# Antibody Fv variants against a Psittacicella 4-oxalocrotonate tautomerase-like domain-containing protein

Target: MPHITIKAFPRNLSAEQLAKLEEAVTQVIKEQLNATDQSISIDYVEYDPATWQEEVVAVEIKPRLDKLLRKPGYEV

Starting Fv, with heavy (HC) and light (LC) chains each numbered sequentially: VH: QVQLQESGPGLVAPSQSLSITCTVSGFSLTSYNVNWVRQPPGKGLEWLGMIGARGSLYYNSALKSRLSISKDNSKSQVFLKMNSLHTDDTARYYCAREVEKGRSYWGQGTTVTVSS VL: DIVLTQSPASLSASVGETVTITCRASGNFEGLLAWYQQKQGKSPQLLVYYDSNLGDGVPSRFSGSGSGTQYSLKINSLQPDDFGSYYCQHVYLGIYTFGGGTKLEIK

Predicted structure:
């Protein structure tokens, strides 16, 4: 039962671009986690660059830095 | 309505410290970041630092050793302190709330002159 | 540290002309550049945010564009009220940076 949250800077994605993103992520999760279409949920949340450090880094990147599958290349 | 207002000493001697207070209204300091920006006469804008909604601090690396930003959420006040003043620190000092959906809010600024 | 370099530093133009101001970054900061206008003796006013979005109440004759390290502010059909200084600005990893400014004067 995967739930995916994508947190990113705003980038003015169209509905078509969001659909392509959703399809690509869904396909990867189905293949790699053996998930069904019904079991996958995806959230896409945009954060202003001015709030990134307090709202994303401090909340979930820095506290779990040693456990991340992919570490940020920037200092946290 | 969102407002910010700076209050500072006006004239300060070199080598002394500068203290400026930004008083805000119409929003909570626990919900928005506040920036400090200065502008020397006839020159461009220079970012000094920021205090985040949650109290995180970021400083201009060139000035960091002389700067201290703090706030009192209950008094709706943000404080800038700068040590070891030079005449080059003469500027108009602004506080500003960060951009939100096509809006930014700046104080009118306060002029600080560093002169003997 | 990402540095923003504005060009030109100063510019003279006539009412009705179209002008373009550029802002070049020393590295990629993933966009979301802002542009500010500052009239003599006034606080800066937001014109553009997130590269190309107009601020509230900003006339459509202003437009922002660019990506990567190259950004532009275009002002079509200059009005008398458009003369003043213009600054680009970004925020990345908690650090804010302003460009050096462009002074736009009446010819």
């Amino acid at each position: 039962m995967p739930h995916i949250t994508i947190k990113a800077f705003p980038r003015n994605l169209s509905a078509e671009q969001l659909a392509k993103l959703e399809e690509a992520v869904t396909q990867v999760i189905k293949e790699q986690l053996n998930a069904t279409d019904q079991s996958i949920s995806i959230d896409y949340v945009e954060y202003d660059p001015a709030t990134w450090q307090e709202e994303v880094v401090a909340v979930e990147i820095k506290p779990r830095l040693d456990k991340l599958l992919r570490k940020p290349g920037y200092e946290v | 309505q969102v407002q910010l207002q700076e209050s500072g000493p006006g004239l300060v001697a070199p080598s002394q410290s500068l203290s400026i207070t930004c008083t805000v209204s119409g929003f909570s300091l626990t919900s928005y970041n506040v920036n400090w920006v200065r502008q020397p006469p006839g020159k461009g804008l220079e970012w000094l630092g920021m205090i985040g909604a949650r109290g995180s601090l970021y400083y201009n690396s060139a000035l960091k050793s002389r700067l201290s930003i703090s706030k009192d959420n209950s008094k709706s006040q943000v404080f800038l302190k700068m040590n070891s003043l030079h005449t080059d620190d003469t500027a108009r000092y602004y506080c500003a709330r960060e951009v939100e959906k096509g809006r930014s809010y700046w104080g009118q600024g306060t002029t600080v002159t560093v002169s003997s | 540290d990402i540095v923003l370099t504005q060009s030109p530093a100063s510019l003279s133009a006539s009412v009705g002309e179209t002008v373009t101001i550029t802002c070049r970054a020393s590295g990629n900061f993933e966009g979301l550049l802002a542009w500010y206008q500052q009239k003599q003796g006034k606080s800066p006013q937001l014109l553009v945010y997130y590269d190309s979005n107009l601020g509230d109440g900003v006339p459509s004759r202003f437009s922002g564009s660019g990506s990567g390290t190259q950004y532009s502010l275009k002002i079509n059909s200059l009005q008398p009220d458009d003369f003043g200084s213009y600054y680009c600005q970004h925020v990345y990893l908690g650090i804010y940076t302003f460009g050096g400014g462009t002074k736009l004067e009446i010819k």

All structures and outcomes here come from computation, so differences in binding are predictions rather than measurements.

## 1. HC E98D + HC V99I + LC E30N

This variant scores below the starting design, which remains the template. In the template, LC Glu30 packs against target Phe9 and forms a salt bridge with target Arg11, while the two HC residues only graze the target. Neutral asparagine cannot keep the salt bridge, but the variant has no reliable model to show which substitution matters.

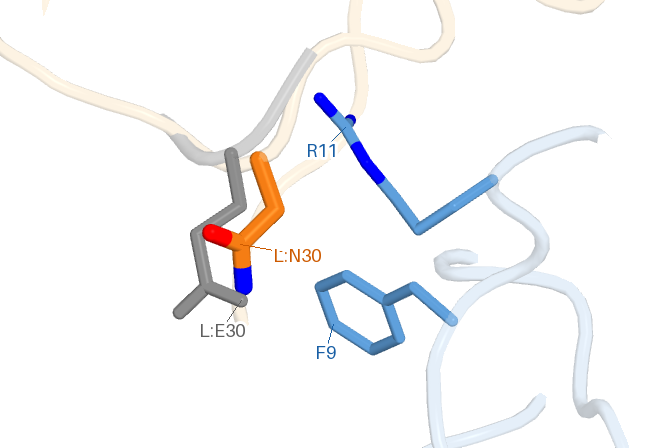
LC E30N beside target Phe9 and Arg11, with the old side chain in gray, the new one in orange and target residues in blue. These views use one predicted model apiece and draw its polar contacts as dashes; the text goes by what most predictions agree on, which may be fewer bonds.

## 2. LC F29L

LC F29L alone is expected to reduce affinity and is dropped. LC Phe29 makes only marginal contact with target Phe9, and the leucine variant cannot be placed with confidence. So little contact does not explain the loss, although the ring may help shape CDR-L1.

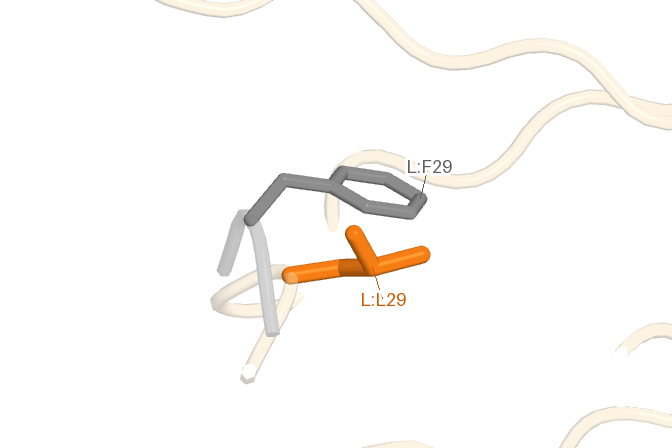
LC F29L, with no target residue near enough to be drawn.

## 3. HC N33G + HC E98G + LC E30D

Predicted affinity is lower, and the template stands. Glycine removes the side chain with which HC Asn33 hydrogen-bonds to the backbone of target Ala50, and two new glycines may loosen the HC loops. LC Asp30 keeps its charge but has less reach toward target Arg11. With the binding mode uncertain, these remain possible explanations.

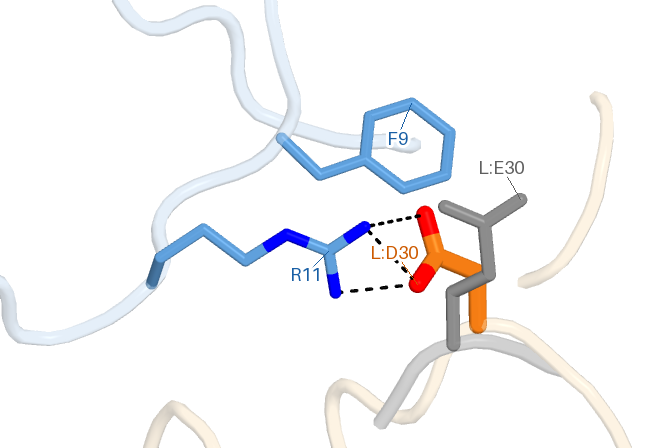
LC E30D with target Phe9 and Arg11.

## 4. HC Y58S + LC L32Y

The pair is predicted to bind more weakly and is not kept. HC Tyr58 rests against target Gln53, a contact that a small serine is unlikely to maintain. LC Leu32 fits against target Phe9, Pro10 and Pro49, where a bulkier tyrosine could be crowded. No dependable structure is available to check either idea.

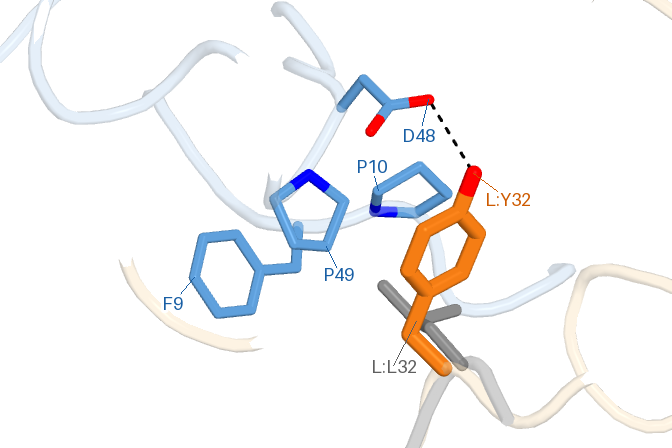
LC L32Y with target Phe9, Pro10, Asp48 and Pro49.

## 5. HC N33D + LC Y50F + LC Y92F

These substitutions score below the template and are set aside. LC Tyr50 packs on target Pro10 and Asp48 and hydrogen-bonds to the latter, which a phenylalanine side chain cannot do. HC Asp33 likewise lacks a side-chain donor for the backbone of target Ala50, whereas LC Phe92 retains a ring that could meet target Phe9. Lost hydrogen bonds are a plausible cause, though the new contacts are unresolved.

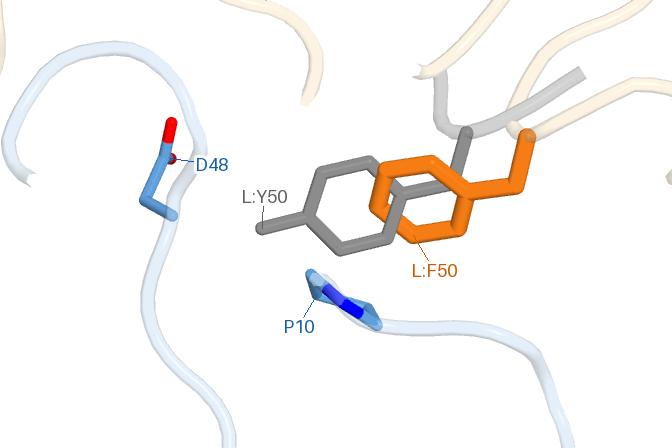
LC Y50F with target Pro10 and Asp48.

## 6. HC R54K + HC Y58F + LC L93P

Together these are expected to reduce affinity, so none is adopted. HC Arg54 binds target Glu54 through its backbone and forms a salt bridge with target Glu55. The HC substitutions preserve charge and aromaticity, respectively. LC L93P is more drastic, replacing a leucine that packs on target Tyr74 and constraining CDR-L3. It is the likeliest culprit, but the variant's position on the target is uncertain.

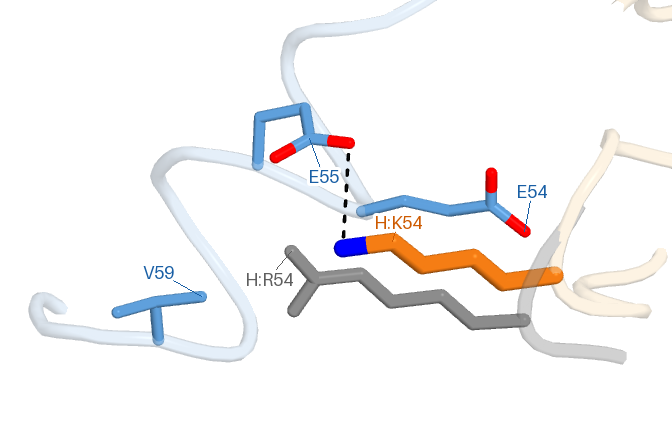
HC R54K with target Glu54, Glu55 and Val59.

## 7. HC M50I + LC L93V

Weaker binding is predicted, and the template is unchanged. HC Met50 only brushes target Ala50, while LC Leu93 lies against target Tyr74. Both replacements are hydrophobic but β-branched, and valine may be too short to reach the target ring. The complex is not modelled well enough to confirm this.

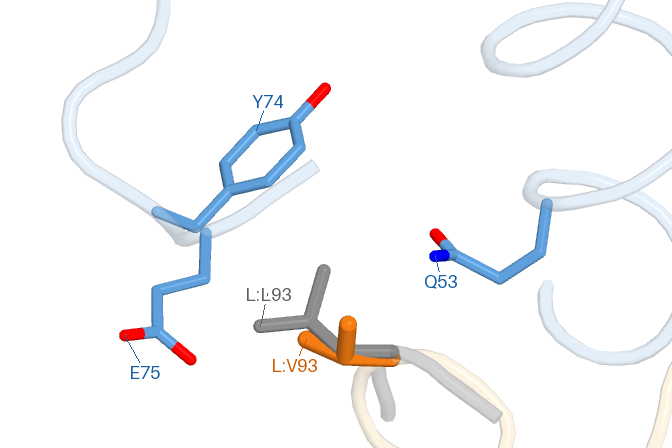
LC L93V, superimposed on the template's pose, with target Gln53, Tyr74 and Glu75.

## 8. HC R54S + LC E30D + LC L93S

The variant scores below the template and is discarded. All three side chains become shorter, putting at risk the salt bridges to target Glu55 and Arg11 and the packing on target Tyr74. No trustworthy pose emerges. As with proline and valine, a variant lacking LC Leu93 fares worse, though always in company with other substitutions.

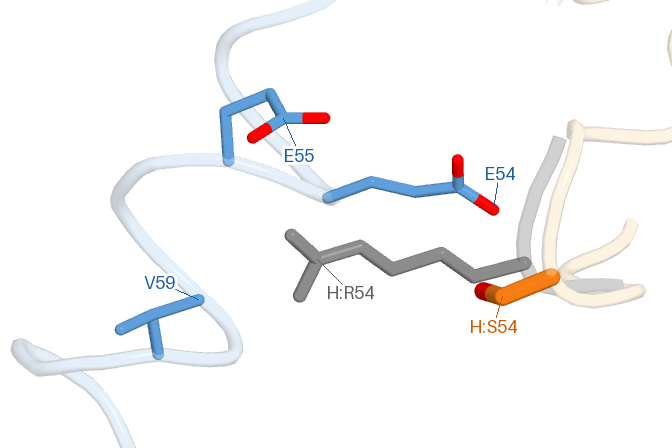
HC R54S, superimposed on the template's pose, with target Glu54, Glu55 and Val59.

## 9. HC E98H

This variant is predicted to bind more tightly and becomes the template. HC Glu98 only skims target Ala50 and Thr51, whereas histidine packs against Ala50. Elsewhere, LC Asn53 gains a hydrogen bond to target Asn12. The gain belongs to this single substitution, probably because the ring supplies packing surface and an acid is removed from the vicinity of target Asp48.

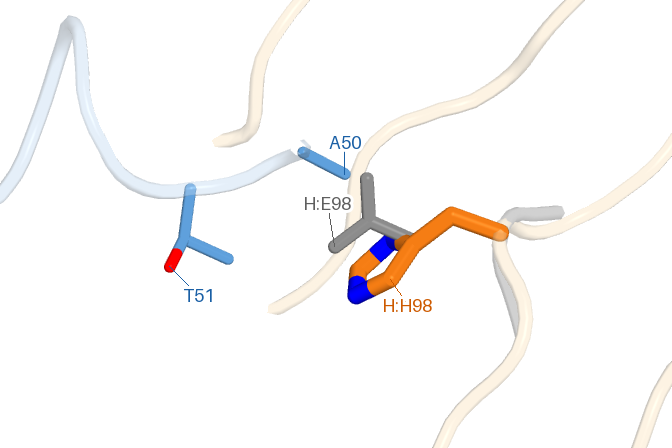
HC E98H with target Ala50 and Thr51.

## 10. HC R54N + LC Y50M + LC V91M

Predicted affinity is far lower, and the HC E98H template is retained. Methionine at LC 50 has neither the ring nor the hydroxyl that tyrosine presents to target Pro10 and Asp48. LC Val91 fits against target Pro49 and Ala50, perhaps leaving no room for a longer residue, and HC Asn54 cannot form the salt bridge to target Glu55. Without a credible model, the loss cannot be apportioned.

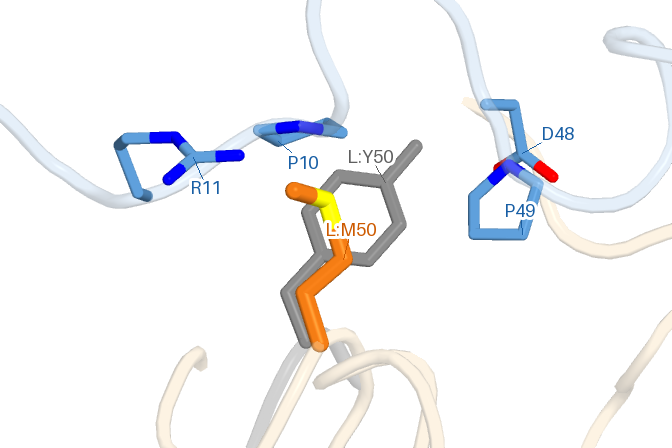
LC Y50M, superimposed on the template's pose, with target Pro10, Arg11, Asp48 and Pro49.

## 11. HC Y58F + HC E100R + LC Y96F

The combination is expected to enhance affinity, and all three substitutions are carried forward. HC Phe58 keeps the packing on target Gln53, suggesting that the hydroxyl is dispensable. LC Phe96 packs on target Ala50, which tyrosine only grazed. HC 100 makes no persistent contact as either residue, although arginine could favor the acidic target surface at a distance.

HC Met50 also settles against target Ala50, and LC Ser52 and the LC Tyr50 backbone gain hydrogen bonds to target Asn12. The HC Arg54 salt bridge and the contact of LC Leu32 with target Phe9 disappear, so neither seems essential. Closer packing around target Ala50 may drive the gain, but no substitution is tested alone.

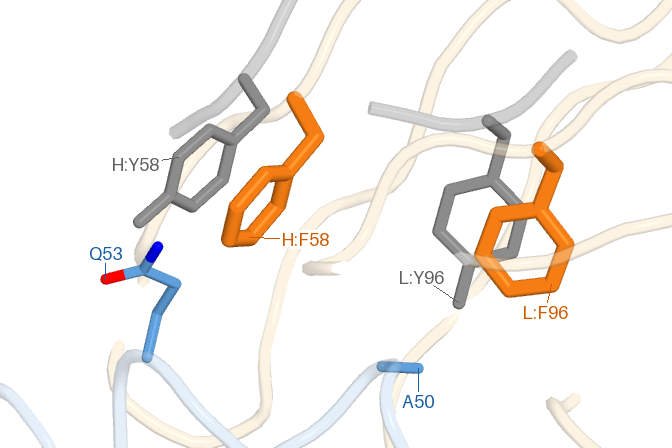
HC Y58F and LC Y96F with target Ala50 and Gln53.

## 12. HC R54S + LC Y50I + LC G94E

This set scores far below the template and is not adopted. LC Gly94 forms a main-chain hydrogen bond with target Pro49, and a glutamate could crowd this close approach. Isoleucine at LC 50 cannot reproduce tyrosine's hydrogen bond to target Asp48, and HC Ser54 offers less packing on target Glu54. These are inferences from the template, since the variant has no well-defined pose.

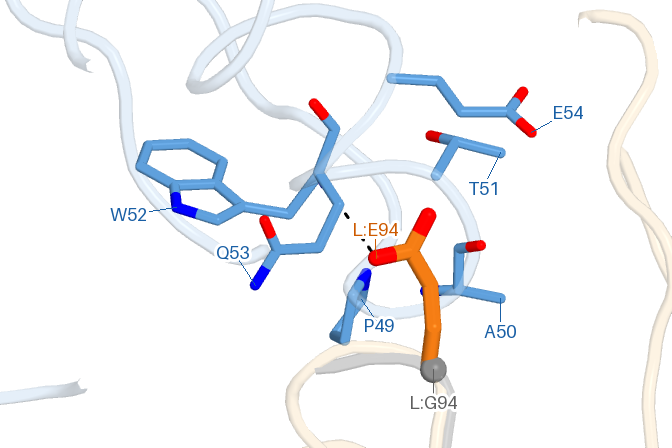
LC G94E with target Pro49, Ala50, Thr51, Trp52, Gln53 and Glu54.

## 13. HC N33P + LC Y92D

Predicted affinity is higher, making this pair part of the template. HC Pro33 exchanges the hydrogen bond to the target Ala50 backbone for packing on target Thr51, so that bond is evidently not required. LC Asp92 only brushes target Phe9 and Pro49, where tyrosine had packed on Phe9. The contacts point to proline as the helpful change, though the two are not separated.

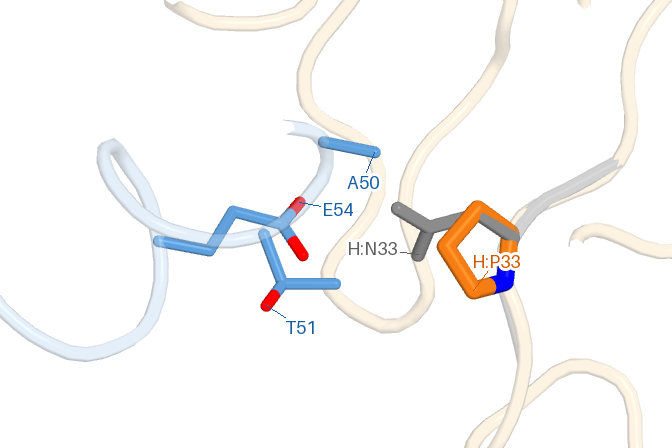
HC N33P with target Ala50, Thr51 and Glu54.

## 14. HC R54K + LC F29E + LC D92Y

The variant scores above the template and replaces it. LC Tyr92 returns and packs on target Phe9 again, now joined by LC Leu93. HC Lys54 preserves arginine's hydrogen bonds and packing with target Glu54. LC Glu29 lightly touches target Arg11, while LC Glu30 loses its salt bridge to that residue.

Restored packing on target Phe9 is a plausible source of the gain. HC R54K and HC Y58F have now both appeared in improved variants, adding to the suspicion that LC L93P caused the loss in variant 6.

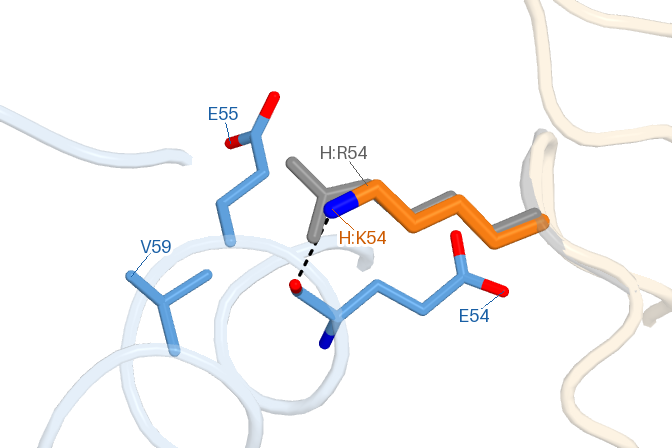
HC R54K with target Glu54, Glu55 and Val59.

## 15. HC G52M + LC Y50D + LC V91A

Much weaker binding is predicted, and the template is kept. LC Y50D removes the ring and puts a negative charge near target Asp48. LC Ala91 offers less surface to target Pro49 and Ala50, and HC Met52 adds bulk where glycine lies close to target Glu54. Any of these could contribute, and the predicted structure is too uncertain to distinguish them.

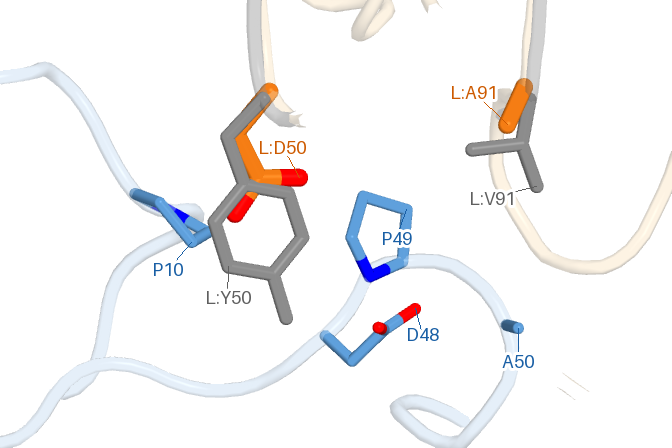
LC Y50D and LC V91A, superimposed on the template's pose, with target Pro10, Asp48, Pro49 and Ala50.

## Final design and target preferences

Variant 14 is the best design, scoring far above the start with a confidently modelled interface. It carries HC N33P + HC R54K + HC Y58F + HC E98H + HC E100R + LC F29E + LC Y96F.

Final sequence: VH: QVQLQESGPGLVAPSQSLSITCTVSGFSLTSYPVNWVRQPPGKGLEWLGMIGAKGSLFYNSALKSRLSISKDNSKSQVFLKMNSLHTDDTARYYCARHVRKGRSYWGQGTTVTVSS VL: DIVLTQSPASLSASVGETVTITCRASGNEEGLLAWYQQKQGKSPQLLVYYDSNLGDGVPSRFSGSGSGTQYSLKINSLQPDDFGSYYCQHVYLGIFTFGGGTKLEIK

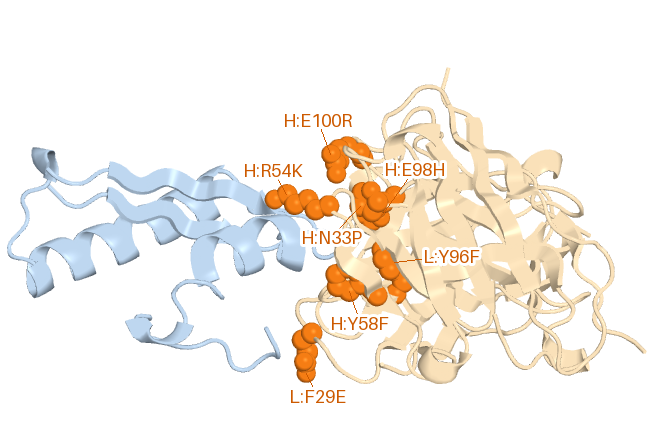
The final complex, with the target in pale blue, the binder in pale orange and side chains that differ from the start as orange spheres.

The predictions favor close, largely nonpolar packing around the target loop from Asp48 to Thr51, supplied by HC Pro33, HC Met50, LC Leu32, LC Val91 and LC Phe96. They prefer histidine to glutamate at HC 98, where it packs on target Ala50 and, in the final model, hydrogen-bonds to target Asp48. Tyrosine appears best at LC 50, combining a ring for target Pro10 with a donor for target Asp48, while LC Ser52 hydrogen-bonds to target Asn12.

Target Phe9 is met by LC Glu30, an aromatic residue at LC 92 and LC Leu93, which also reaches target Trp52 and Tyr74. Target Glu54 is held by the backbone of HC 53–56 and the HC Ser56 hydroxyl, with a long basic residue at HC 54 alongside. An aromatic ring at HC 58 covers target Gln53. The starting salt bridges appear dispensable.

The predictions argue against replacing LC Tyr50, since all three large losses put a nonaromatic residue there. They also disfavor shortening LC Leu93, resizing LC Val91 or LC Leu32, and adding bulk at LC Gly94 or HC Gly52. Each of these cautions is tentative, because it rests on variants with several substitutions.